# Shaping a minibinder for 8-oxo-dGTP diphosphatase

The target is 8-oxo-dGTP diphosphatase from Spirochaetota, a type of enzyme that breaks down oxidized nucleotides before they enter DNA. The site on it combines an acidic helix with nearby strands and loops rich in valine and lysine.

Target sequence: MEERNTTAGIVRQDGKLLIAKRVEGGPVGGLWEFVGGKCRHCETPEEALVREFEEELGISVVVGKLLATHTFENNHVRYHLGAYEVKRVDSKPITLSVHTEIAWVSFSELDAYTFPPSDQAIISQLR

Starting minibinder, 77 residues: GALRRLMRRYYRLFRETQQRPTPEGRLEGFKRLLAQAAADAASGRRSPAELRLLRGMMDLIRSLIALDAEAVRRANQ

The predicted pose of the binder on its target:
Amino acid sequence: MEERNTTAGIVRQDGKLLIAKRVEGGPVGGLWEFVGGKCRHCETPEEALVREFEEELGISVVVGKLLATHTFENNHVRYHLGAYEVKRVDSKPITLSVHTEIAWVSFSELDAYTFPPSDQAIISQLR
Amino acid sequence: GALRRLMRRYYRLFRETQQRPTPEGRLEGFKRLLAQAAADAASGRRSPAELRLLRGMMDLIRSLIALDAEAVRRANQ
Repeated sequence: MEERNTTAGIVRQDGKLLIAKRVEGGPVGGLWEFVGGKCRHCETPEEALVREFEEELGISVVVGKLLATHTFENNHVRYHLGAYEVKRVDSKPITLSVHTEIAWVSFSELDAYTFPPSDQAIISQLR
Repeated sequence: GALRRLMRRYYRLFRETQQRPTPEGRLEGFKRLLAQAAADAASGRRSPAELRLLRGMMDLIRSLIALDAEAVRRANQ
């Protein structure tokens, strides 16, 4: 079975978590997520997260420790999802490309948002 | 490039340090890595992007030092 690594970045600021809503369309359109994505060939999860935050939010970040993992299968591919601590290290405005909005939410507020199953699995481990 | 090599070096060291089996070992390792990152940031040889990486990593490491120091203190009670 084909295997791939994918990532999610958990940004915490003032006790709140950063989540973003995907643009409409596609299989996850309109859902909320932790920003991240698939690792490219020869790309570490840390490199992928730095790239994804630059591409999708226009900000520079550093990546900390692995907080949670989840393995799932989709279309004959086994995905190894790693959720990492992420901290922004610039003060540039956030610019959106594949998302329509962001929110800074407390952990208890996450129940008010709709996430894909993989993100929901990560949320269950973030305590 | 130079930033990618710096990232790979520091994230490898960070991961290896986090995997040490005892809080005493992790605390010692993170103190050394913090000193290394601080010296590197002070060297005058780093680009603005590399400095952002180093300073951000130092902040993360300081937080882990605090956690591991508390774990060491509790283990000695």

Nothing here comes from a binding experiment: every structure and every outcome is a prediction.

The binder's helix 1 runs past target E46, E47 and V50 and reaches the strand at V63 and G64. Its helix 3 faces target V62, E85, K87 and V89. Each design mutates the current lead, the best binder up to that point, and is compared with it.

## The arginines of helix 1

With R4K and R8K together, the predicted affinity of the binder for the target falls sharply. Both arginines form salt bridges with target E47 and hydrogen bonds to the backbone of target C42, while the lysine version has no reliable placement. Lysine keeps the charge, so the missing ingredient may be arginine's broad, hydrogen-bonding tip. The two mutations cannot be judged separately.

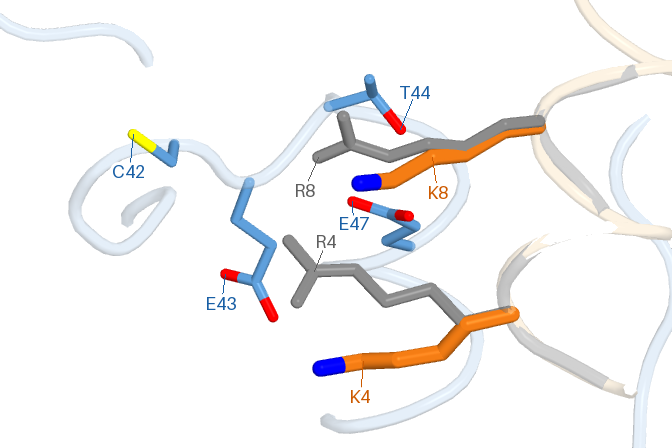
R4K and R8K overlaid on the earlier pose, with old side chains in gray, new ones in orange, and target C42, E43, T44 and E47 in blue. These views use one predicted model apiece and draw its polar contacts as dashes; the description keeps to bonds found in a majority of the models.

## Helix 3 and the target's strands

With D59Q, the modelled hold of the binder on the target loosens greatly. Binder D59 only grazes target K87, and with glutamine the complex becomes uncertain. Losing a negative charge near that lysine is a plausible cause, though the contact is light for so large an effect.

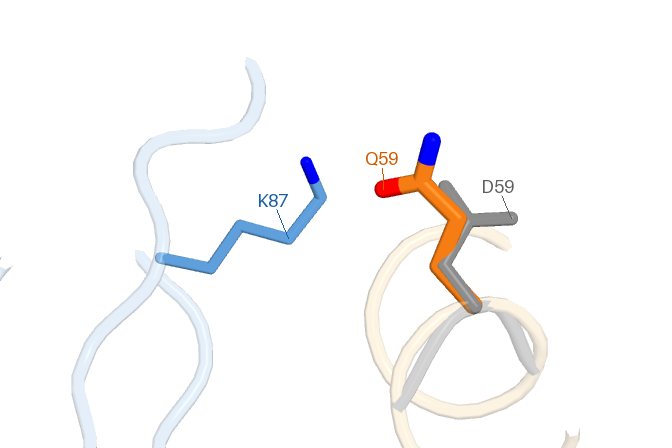
D59Q overlaid on the earlier pose, beside target K87.

If D68E is made, the binder is expected to bind the target worse. Binder D68 has no lasting contact with the target, and the longer glutamate leaves the binding geometry in doubt. The contacts do not explain this loss, and the starting design remains the current lead.

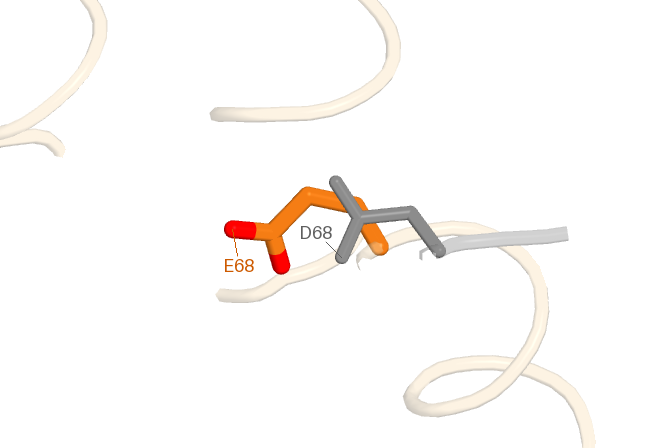
D68E, with no target residue close enough to be drawn.

The computed verdict on L53F is much improved binding. Binder L53 just brushes target V62, whereas phenylalanine rests firmly against it. The larger ring probably fills space that leucine leaves open, burying more of the valine. Although binder M7 loses its contact with target E47, this design becomes the current lead.

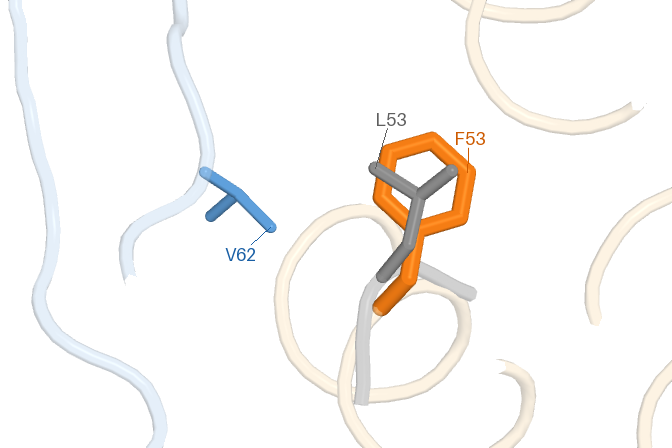
L53F beside target V62.

For L60K, the predicted outcome is a large loss of affinity. Binder L60 nestles among target V62, E85 and K87, and the lysine variant cannot be placed with confidence. E85 might look like a partner for lysine, but the new charge would also sit near a valine and another lysine, which likely suit leucine better.

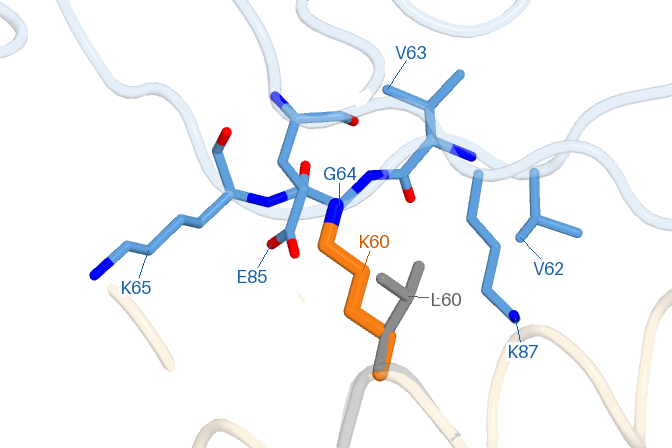
L60K overlaid on the earlier pose, with target V62, V63, G64, K65, E85 and K87.

With M57Q, predicted affinity drops steeply. In the current lead, binder M57 lies against target V62; with glutamine, no dependable complex emerges. The two side chains are similar in size, which suggests that the trouble is a polar amide on a hydrophobic surface.

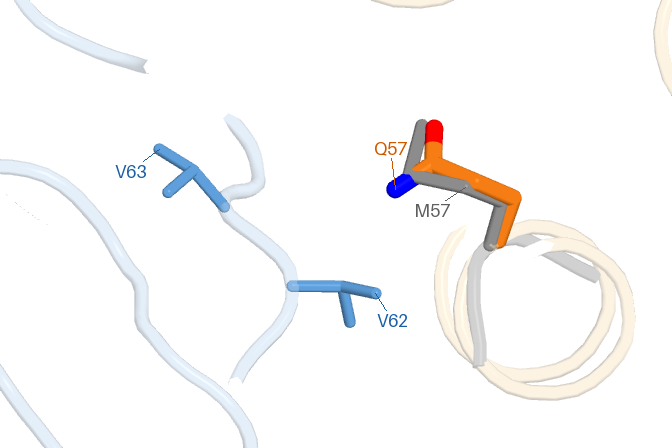
M57Q overlaid on the earlier pose, near target V62 and V63.

## Around the target's E46 and K65

With R15W, the binder's modelled grip loosens a great deal. Binder R15 makes a salt bridge with target E46, and the tryptophan variant finds no clear position on the target. The bulky, neutral ring cannot replace that charge pairing and may also be hard to accommodate.

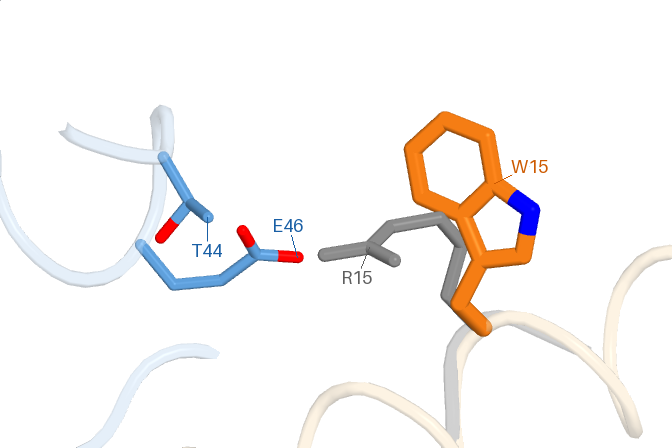
R15W overlaid on the earlier pose, with target T44 and E46.

If L64A is made, the binder is predicted to bind better. Binder L64 only skims target K65, and alanine has no persistent target contact at all. One turn away, however, binder L60 gains a contact with target V63, so trimming the side chain may let helix 3 settle more closely. L64A joins L53F in the current lead.

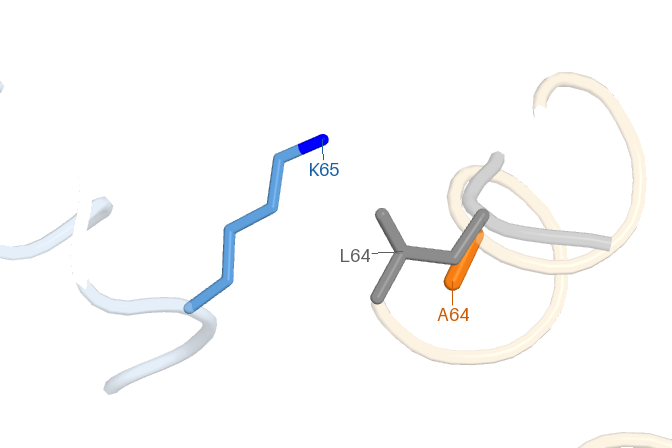
L64A near target K65.

## Along helix 3, by the target's K87 and V89

The computed verdict on D59N is much worse binding. In the current lead, binder D59 leans on target K87 and forms a salt bridge with it, while the asparagine variant has no trustworthy bound structure. Asparagine keeps nearly the same shape without the charge. Together with D59Q, this points to the negative charge as the feature that matters.

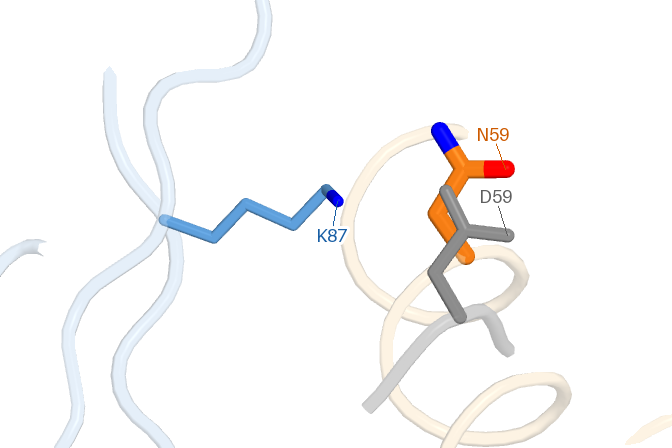
D59N beside target K87.

For G56Y, the prediction is a heavy loss of affinity. Binder G56 lies just within reach of target V62, K87 and V89, and with tyrosine the docking becomes uncertain. Glycine's light contacts could suggest a gap to fill, but there is probably too little room for a large ring.

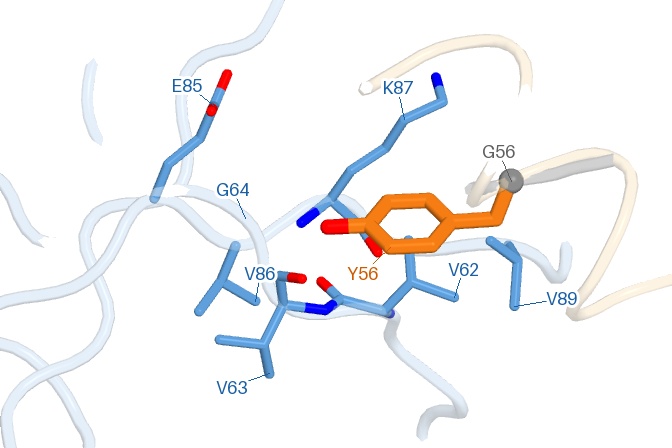
G56Y overlaid on the earlier pose, with target V62, V63, G64, E85, V86, K87 and V89.

With R52I and L67V together, predicted affinity rises. Binder I52 sits against target V89, as the arginine does before it, and binder V67 keeps leucine's faint contact with target K65. Isoleucine may be a better hydrophobic match for V89, but the contacts show no clear difference and neither mutation is tested alone. Both pass into the current lead.

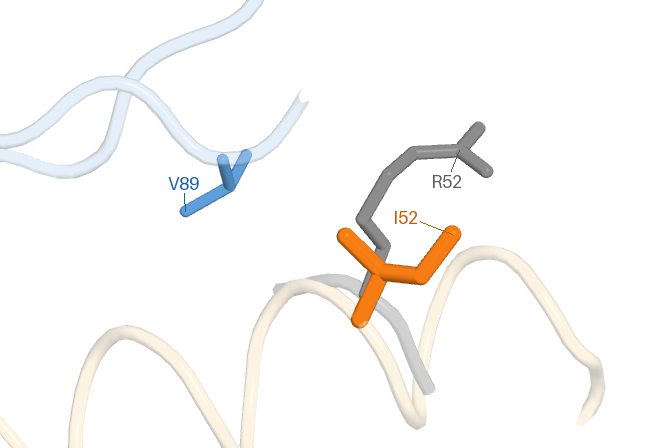
R52I beside target V89.

## Both helices at the target's V62 to K65 strand

With M7A and Y11K, the modelled hold on the target loosens drastically. Binder M7 covers target V50, while binder Y11 lies against target E46 and V63 and hydrogen bonds to the V63 backbone. The double mutant has no convincing placement. Alanine likely falls short of V50 and lysine lacks the ring and hydroxyl, but either mutation could account for most of the loss.

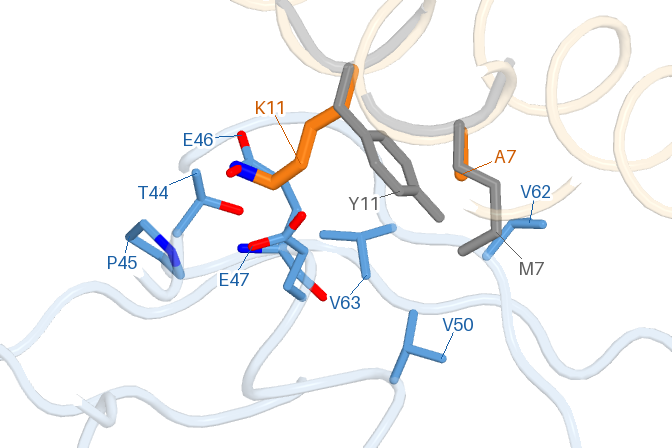
M7A and Y11K overlaid on the earlier pose, with target T44, P45, E46, E47, V50, V62 and V63.

If F53Y is made, the binder is expected to bind far worse. Either ring rests against target V62, so the contacts alone give no explanation. One possibility is that tyrosine's hydroxyl ends up crowded, or buried without a hydrogen-bonding partner. Comparing leucine, phenylalanine and tyrosine suggests that this position prefers something both large and fully nonpolar.

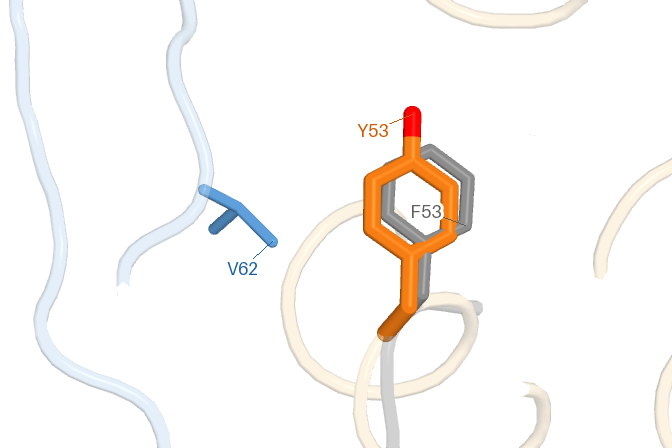
F53Y beside target V62.

For M57E, the computed verdict is greatly worsened binding. Binder M57 now makes only glancing contact with target V62 and V63, yet glutamate leaves the complex poorly defined. As with glutamine, a polar group seems ill suited beside these valines. Methionine may also help support the binder's own fold.

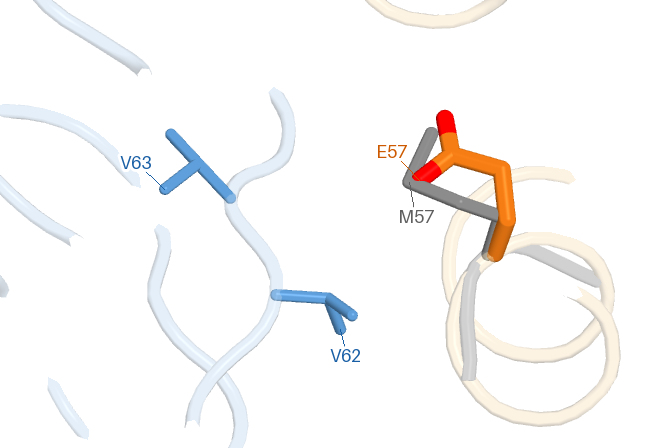
M57E overlaid on the earlier pose, near target V62 and V63.

The predicted outcome of F14L is a large loss of affinity. Binder F14 spans target G64 and K65, while leucine reaches only G64. Elsewhere, binder R8 loses its close packing with target E47. Glycine leaves the target's backbone exposed, and a flat ring probably covers that surface better than a shorter, branched side chain.

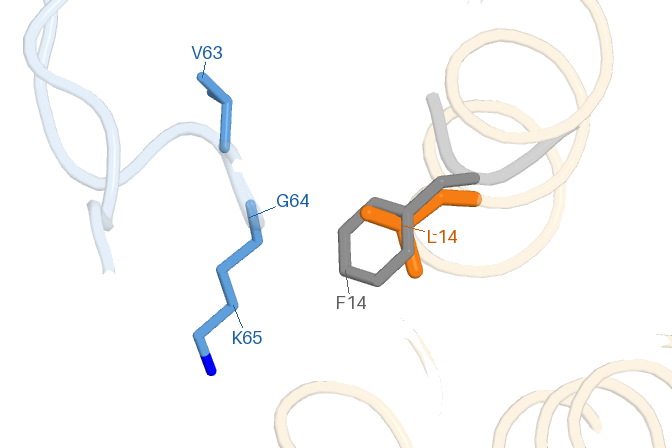
F14L with target V63, G64 and K65.

With S63T, predicted affinity falls. Serine and threonine at this binder position both make only marginal contact with target E85, so the contacts leave the result unexplained. Threonine's branch next to the backbone may fit less comfortably in helix 3.

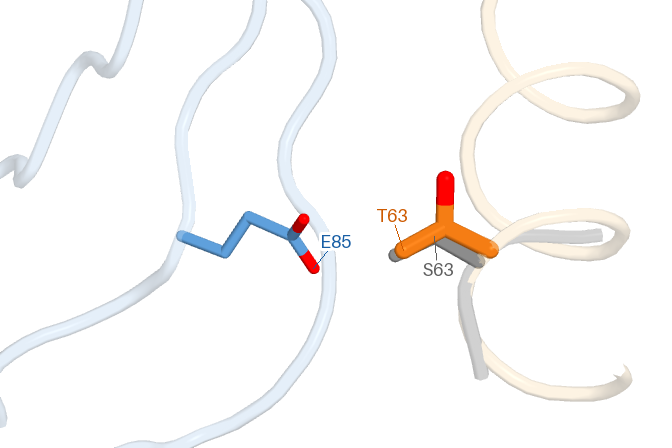
S63T near target E85.

## The whole interface

The best design in the series carries R52I, L53F, L64A and L67V. It is predicted to bind far better than the starting design, and its interface is modelled with confidence.

Final sequence: GALRRLMRRYYRLFRETQQRPTPEGRLEGFKRLLAQAAADAASGRRSPAELIFLRGMMDLIRSAIAVDAEAVRRANQ

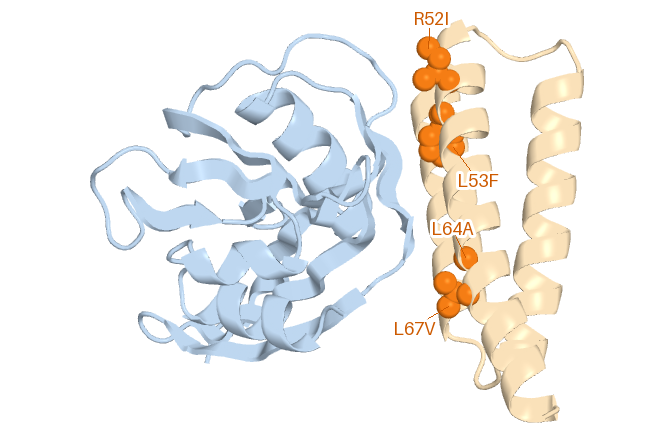
The final complex, with the target in pale blue, the binder in pale orange, and side chains that differ from the start as orange spheres.

On the binder's helix 1, the predictions favor arginines facing the acidic helix: R4 and R8 for target E47, and R15 for target E46. They also favor large side chains nearby, with M7 on target V50, Y11 hydrogen bonded to the backbone of target V63, and F14 across target G64 and K65. Binder Q18, never varied here, contacts target K65 and hydrogen bonds to the backbone of target L66.

On helix 3, they favor a nonpolar group of F53, M57 and L60 around target V62, with the negative charge of D59 paired to target K87. Small residues are preferred at binder positions 56, 63 and 64. Binder I52 on target V89 is favored too, though only as tested alongside V67.

The predictions argue against adding polar groups around target V62, removing the charge of binder D59 or R15, and exchanging the R4 and R8 pair for lysines. They also disfavor replacing binder M7 and Y11 together, shrinking F14, lengthening D68, or putting a large ring at G56. In these models, the target wants its valines covered by close-fitting nonpolar side chains, and its E46, E47 and K87 met by opposite charges.